Researcher: The target is a DUF91 domain-containing protein from Dyadobacter, with the sequence MSENCNPFDEAKFEICQEYADRRSIVSVKDERAKSEYIIDNTKRNLIVKLRVDNCLIKGSDKRKCDFLILDCSDKIAYFIELKGGDLGGATDQIISTVHMLAPRLKNFQFCCRIIQTQTNRTTQPKYIDKINSFLKEKHKINSQFKAANLIRIKSRQYTESI

The starting design is a 92-residue minibinder: NHHKRQQIRQLQQQIRQLSQQIDQLKRQRKQVNQKLFANDQEEERAGGGGEQQERADRAAFRYQQQLLKLEKQIIKINRQIYDLNQQIAALQ

The predicted pose of the binder on its target:
């Protein structure tokens, strides 16, 4: 039995794991924009919080999201983008992160969250096409166990119960 | 052996039925995403503020809740398919 399901076990990634425990409230923050995504963990699932940006994935030339939350009990990986620019850019960051990290996330289903704290006329006609391309690519990545659902959240703070 | 092959065929049929349900849920997800996108465009066109902003926010919240519900349904069915595939592997 593995309590901690974190598959990033190289020494260089040790600092990327903020915690692995069964806390009741899982918080992911962007201090600069004061945005926050909260998981209400009433079931007390084992949660691993990992920093992706400038940690699991390095390099200014690589698109990546901010955080990865692993629910080890239900085998769900949450890809979190905070302070996303336009929706298209944030979608690309999520898709790129899933492509790079999915080989290590066997038996996980994927949930993708974009916290968009500011809506301007950045909703471009093409982002529906990007969402559709992401969904199609998810089918290609996956065995039957992996799913992705890209949900945009228009709020500075959002709480989701698991 | 004939019994094992028949049991595998029965499990494969269940997987096909579950896969059809997932396809339907994914189509519903696409429709909800399109409605959410249209809601965002209507909000921009109206200029925002006051009653119009409040209606757009309520609609967006409803669509987000629908997407979350669909996601939970897809996750549940994917888990069922995974379990059936494990049963098939055990019979081989």
């Amino acid at each position: 039995m593995s309590e901690n399901c974190n598959p990033f076990d190289e020494a260089k990634f040790e600092i990327c794991q903020e915690y692995a425990d069964r806390r009741s409230i899982v918080s992911v923050k962007d201090e600069r924009a004061k945005s926050e995504y909260i998981i209400d963990n009433t079931k007390r699932n084992l949660i691993v919080k990992l920093r992706v940006d400038n940690c699991l994935i390095k390099g200014s030339d690589k698109r990546k999201c901010d955080f990865l939350i692993l629910d080890c009990s239900d085998k769900i990986a949450y890809f979190i983008e905070l302070k996303g620019g336009d929706l298209g850019g944030a979608t690309d960051q999520i898709i790129s992160t899933v492509h790079m990290l999915a080989p290590r996330l066997k038996n996980f289903q994927f949930c993708c969250r974009i916290i968009q704290t500011q809506t301007n006329r950045t909703t471009q006609p093409k982002y529906i096409d990007k969402i559709n391309s992401f969904l199609k690519e998810k089918h290609k990545i996956n065995s039957q166990f992996k799913a992705a659902n890209l949900i945009r959240i228009k709020s500075r703070q959002y709480t989701e119960s698991i | 052996n004939h019994h094992k092959r028949q049991q595998i065929r029965q499990l494969q049929q269940q997987i096909r039925q579950l896969s059809q349900q997932i396809d339907q849920l994914k189509r519903q997800r696409k429709q909800v995403n399109q409605k959410l996108f249209a809601n965002d465009q209507e909000e921009e066109r109206a200029g925002g503020g006051g009653e119009q902003q409040e209606r757009a926010d309520r609609a967006a919240f409803r669509y987000q809740q629908q997407l979350l519900k669909l996601e939970k349904q897809i996750i549940k069915i994917n888990r069922q398919i995974y379990d059936l595939n494990q049963q098939i592997a055990a019979l081989q």

Where does it sit?

Modeller: Its two helices lie against the target's strands and neighbouring loops. Helix 2 runs past target I76, Q109, R113, I151 and Y158, while helix 1 reaches target P125, R152 and K154. None of these binders has been made or tested, so all structures and binding effects are computed.

Researcher: What happens with E44R and L67S in the binder?

Modeller: Binding is predicted to stay about the same, so the start remains the parent sequence. On helix 1, R44 trades packing against target R121 for a hydrogen bond to target T122. On helix 2, S67 hydrogen-bonds to target N149, which leucine only brushed. Lost contacts, including binder D40's salt bridge to target K154, may offset these gains.

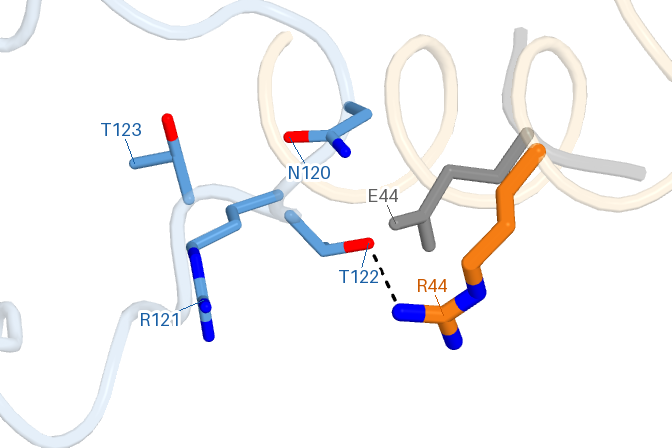
E44R near target R121 and T122, with the old side chain gray, the new one orange and target residues blue. Here and below, any dashes link polar atoms that lie close in one sampled model; a bond that most other predictions lack is treated as absent in the text.

Researcher: And N33T, L68A, E71I and R79M together?

Modeller: They are predicted to impair binding severely, with no reliable placement of the binder. In the parent, L68 rests on target I151 and Y158, E71 pairs with target R113, and R79 bonds to target D74's backbone. Stripping bulk and charge from helix 2 could explain this, but no single change is isolated.

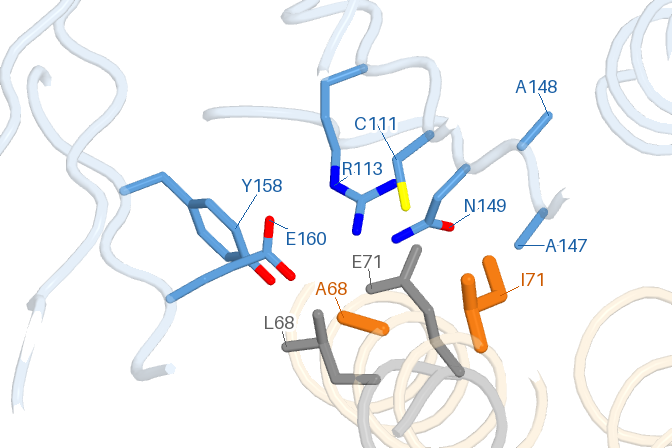
E71I and L68A near target C111, R113, N149 and Y158.

Researcher: What about K26Q and K69R?

Modeller: This candidate is predicted to improve binding and becomes the parent sequence. Binder K26 only grazed target H139, and neither new residue holds a steady contact. Target K154 swaps a salt bridge with binder D40 for one with binder D57, but the contacts don't clearly explain the gain.

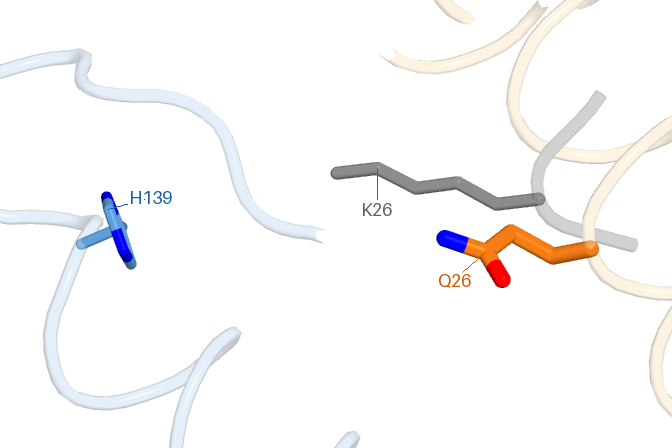
K26Q near target H139.

Researcher: How do L36K and N78W fare?

Modeller: They are predicted to impair binding greatly, so the parent stays. Binder N78 fits against target Q109 and F145, whereas tryptophan lies on target K146 instead, perhaps too bulky for the original spot. Position 36 is marginal either way, and binder D57 and R79 lose their polar links.

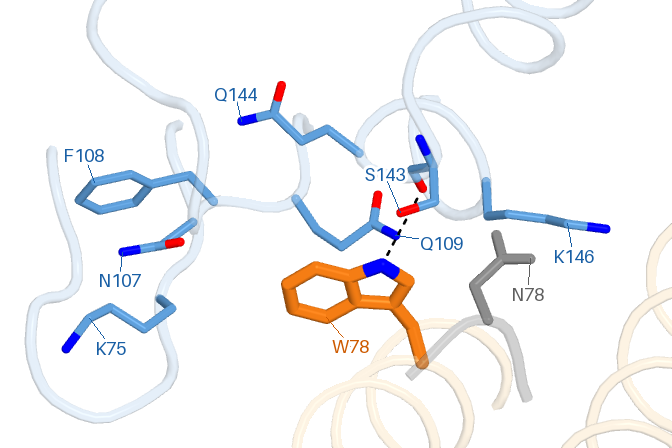
N78W near target Q109, Q144 and K146.

Researcher: What do F61Y and Q64W do?

Modeller: Predicted binding is essentially unchanged, and neither is kept. Binder W64 spreads along target I151 to K154 and bonds to the backbone, where glutamine made only light contact. However, binder Y61 and Q65 no longer reach target Y158. The extra coverage brings no net benefit.

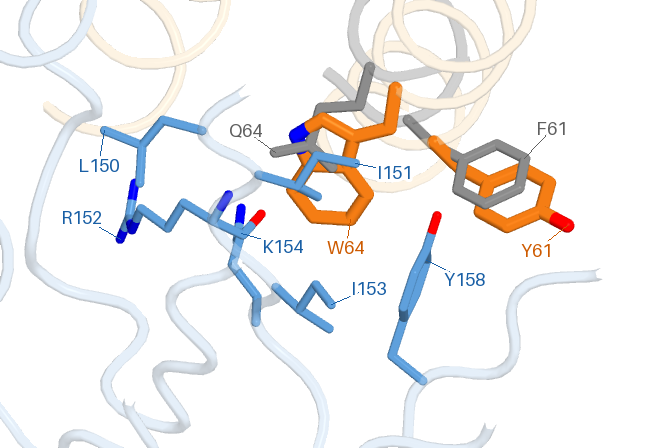
Q64W and F61Y near target I151, R152, K154 and Y158.

Researcher: Suppose the changes are Q41Y and E71D.

Modeller: That pair is predicted to impair binding and is dropped. Binder D71 keeps the salt bridge to target R113 and bonds to target N149, but loses glutamate's packing on target C111 and A147. Being one carbon shorter, it may fill the site less well. Binder Y41 loses a faint contact with target T122.

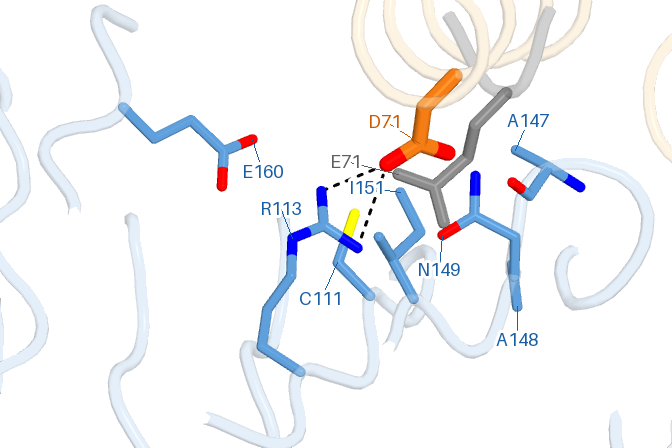
E71D near target C111, R113, A147 and N149.

Researcher: What comes of R29M and K76R?

Modeller: They are predicted to improve binding, and both enter the parent sequence. On helix 1, M29 gives up arginine's hydrogen bond to target N132 and lightly touches target N149. Binder position 76 has no steady contact either way. Removing a charge at the interface may help, though the contacts don't establish that.

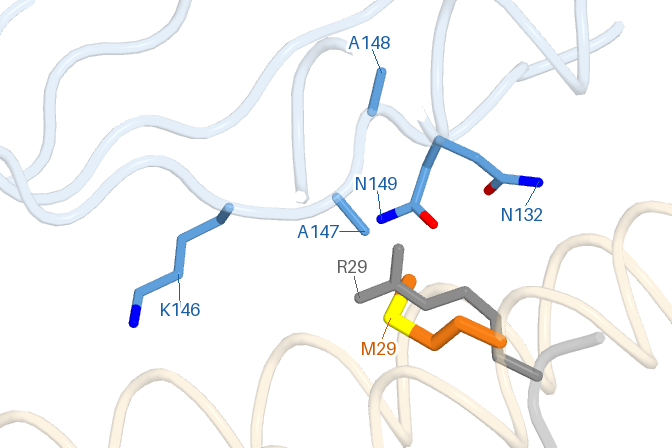
R29M near target N132 and N149.

Researcher: And E71D paired with K35R?

Modeller: This candidate is predicted to impair binding sharply and is discarded. Binder position 35 stays clear of the target. D71 again bridges to target R113 and now meets target I151, but loses target C111 and N149. Both aspartate candidates suggest that glutamate's length matters beyond its charge, although each carries a second change.

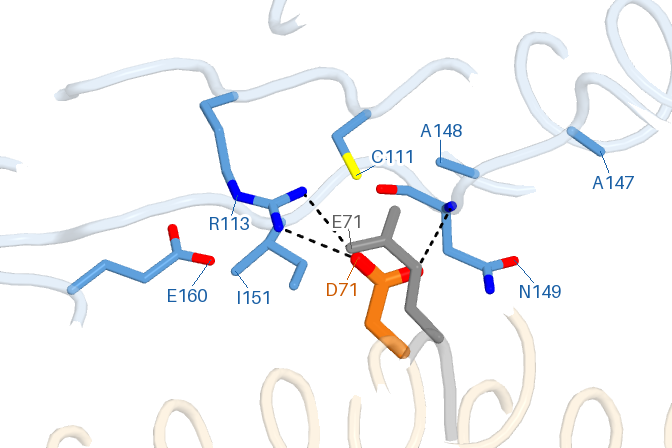
E71D near target C111, R113, N149 and I151.

Researcher: What about K72Y with I75E?

Modeller: They are predicted to impair binding heavily, leaving the binder's position uncertain. In the parent, which stays, K72 bonds to target S161's backbone and I75 nestles against target I76 and Q109. Burying a carboxylate against isoleucine is plausibly costly, but the tyrosine could contribute too.

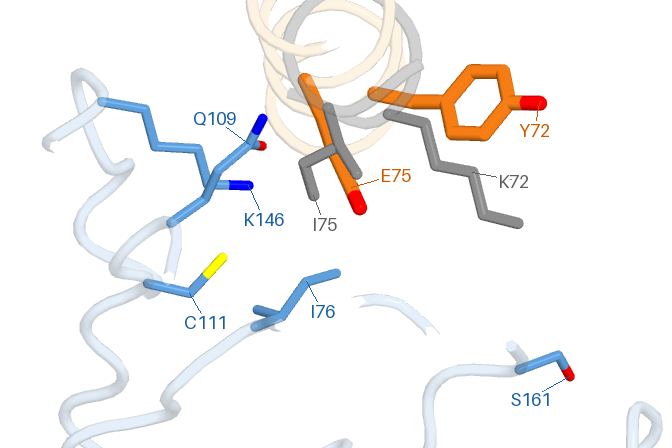
I75E and K72Y near target I76, Q109 and S161.

Researcher: What follows from R76K and Q80R?

Modeller: Binding is predicted to hold level, so the parent stands. Neither binder position steadily touches the target, before or after. Since restoring lysine at 76 has no apparent cost here, the earlier gain more likely comes from M29.

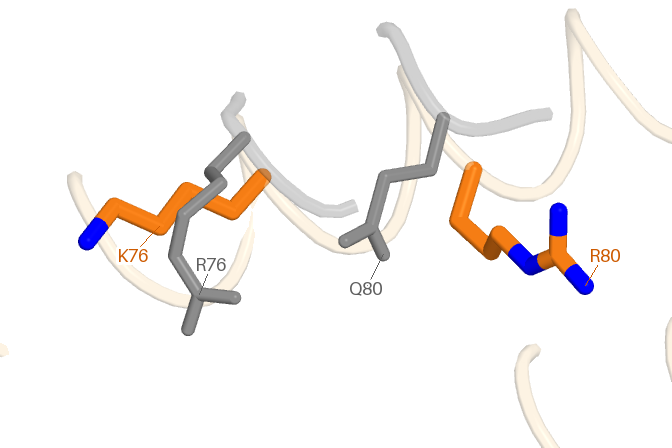
R76K and Q80R, with no target residue close enough to draw.

Researcher: How about D40E and L68Q?

Modeller: Little difference in binding is predicted, and neither is adopted. Binder E40 preserves the salt bridge to target R152, suggesting that either acid serves. Q68 retains leucine's packing on target Y158 and adds a hydrogen bond to it, while binder F61 and Q65 lose that tyrosine.

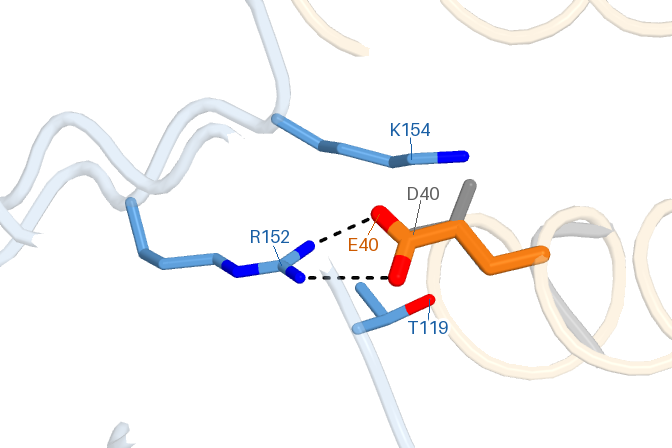
D40E near target R152 and K154, with the old binder laid onto the new pose.

Researcher: Take N33S, D57N, K72R and I75T.

Modeller: Together they are predicted to impair binding by a wide margin and are set aside. Binder S33 loses target I128, and neutral N57 loses the salt bridge to target K154. R72 and T75 keep their predecessors' contacts, though threonine offers target I76 less nonpolar surface. Any of these losses could matter.

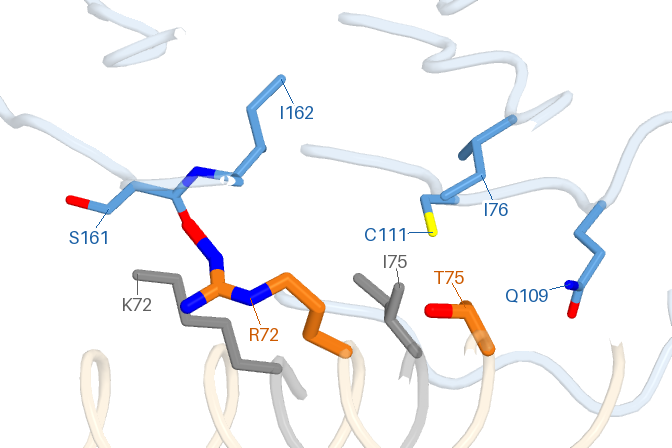
I75T and K72R near target I76, Q109 and S161.

Researcher: And F37G, E42A, K72R and L84K?

Modeller: This set is predicted to improve binding, and all four join the parent sequence. G37 skims target P125 and I128, where phenylalanine skimmed target T123. R72 loses the bond to target S161, while binder positions 42 and 84 stay out of contact. The binder shifts, gaining hydrogen bonds from Q26 to target K146's backbone, D40 to target Y127, and Q64 to target K154's backbone. Removing the ring may let helix 1 settle differently, but that change isn't isolated.

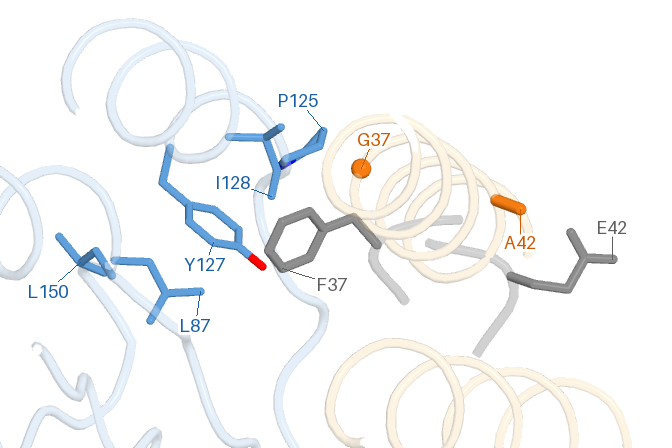
F37G and E42A near target P125, Y127 and I128.

Researcher: What do K30R and L68Y bring?

Modeller: They are predicted to impair binding, so the parent is retained. Binder Y68 leaves leucine's place on target I151 for target E160 and S161, while R30 stays peripheral. The binder moves and loses all three newly gained hydrogen bonds, possibly to accommodate the larger ring.

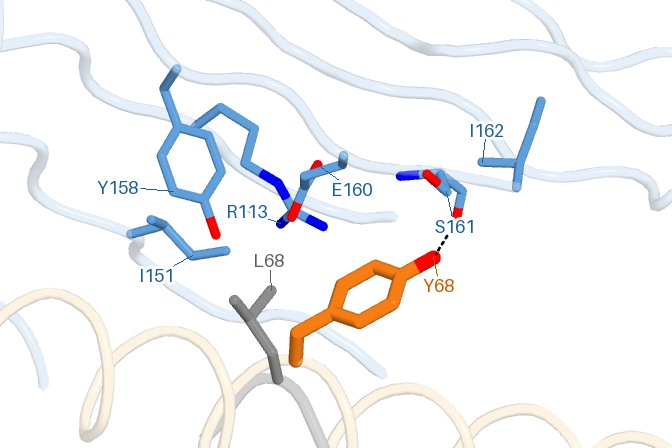
L68Y near target I151, E160 and S161.

Researcher: Consider K30L, Q41R, I74M and R79Y.

Modeller: Predicted binding is comparable to the parent's, and none carries forward. Binder L30 gains packing on target N132, L135 and K136, and Y79 bonds to target D74's backbone. But binder M74 sits more loosely on target A147 than isoleucine does, and R41 remains marginal. Gains and losses may cancel.

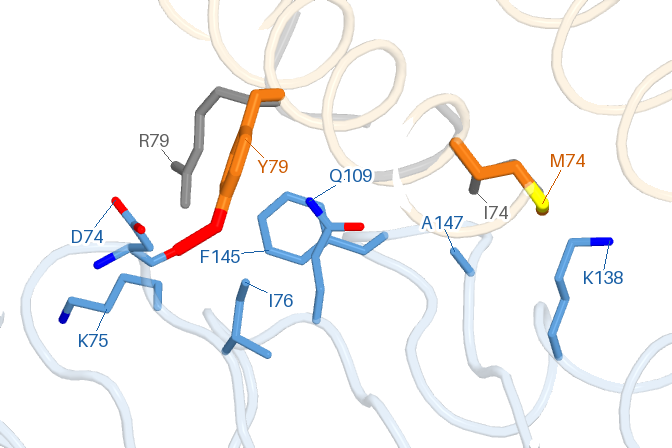
R79Y and I74M near target D74, Q109 and A147.

Researcher: What if Q64W comes with E44N?

Modeller: That is predicted to impair binding, and the parent holds. Binder Q64 now bonds to the backbone of both target R152 and K154, while tryptophan keeps only the first. N44 turns packing on target T122 into a hydrogen bond, but the binder shifts, losing its bonds to target Y127 and K146. Tryptophan may cost more here than earlier because glutamine is better engaged.

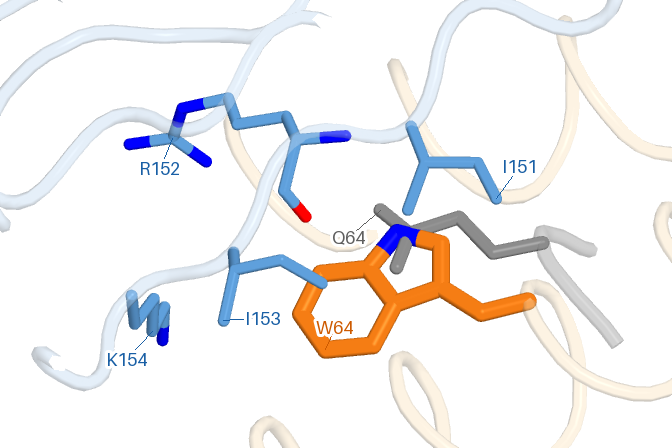
Q64W near target I151, R152, I153 and K154.

Researcher: And M29E, N33D, E44L and Q64M?

Modeller: These are predicted to impair binding and are not kept. Binder E29 loses target N149, D33 stays on target I128, and L44 moves from target T122 to T119. Methionine at 64 cannot reproduce glutamine's hydrogen bonds to the target strand, a plausible contributor, and the binder shifts again.

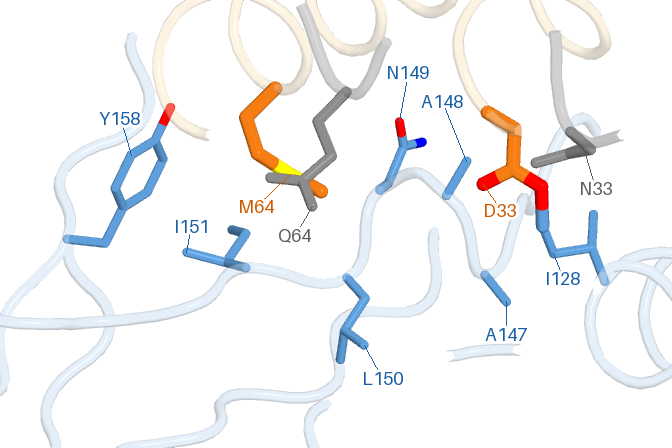
Q64M and N33D near target I128, I151 and Y158.

Researcher: Which design comes out best overall?

Modeller: The one carrying K26Q, R29M, F37G, E42A, K69R, K72R, K76R and L84K. It is predicted to improve binding greatly over the start, with a confidently modelled interface. Its sequence is NHHKRQQIRQLQQQIRQLSQQIDQLQRQMKQVNQKLGANDQAEERAGGGGEQQERADRAAFRYQQQLLRLERQIIRINRQIYDKNQQIAALQ

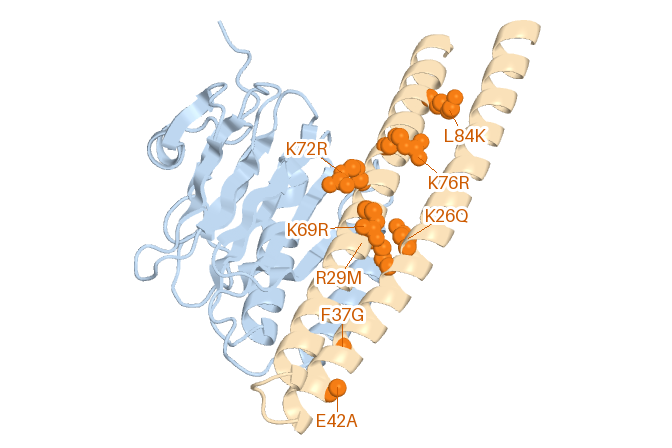
The final complex, with the target pale blue, the binder pale orange and side chains that differ from the start as orange spheres.

Researcher: So what does this target want from a binder?

Modeller: On helix 2, the predictions favor glutamate at 71, long enough to pair with target R113 while lying on target C111, and nonpolar I75 against target I76. They favor compact N78 beside target Q109 and F145, and Q64 bonding to the target's strand backbone. Position 68 suits a medium side chain, leucine or apparently glutamine.

Acids at binder 40, 43 and 57 complement target R152 and K154. Helix 1 also appears to suit uncharged Q26 and M29 near target K146 and N149, and glycine at 37.

The predictions argue against shortening or neutralizing binder 71, making 75 polar, removing the charge at 57, or placing large rings at 64, 68 or 78. Because the changes come in groups, each of these preferences remains an inference.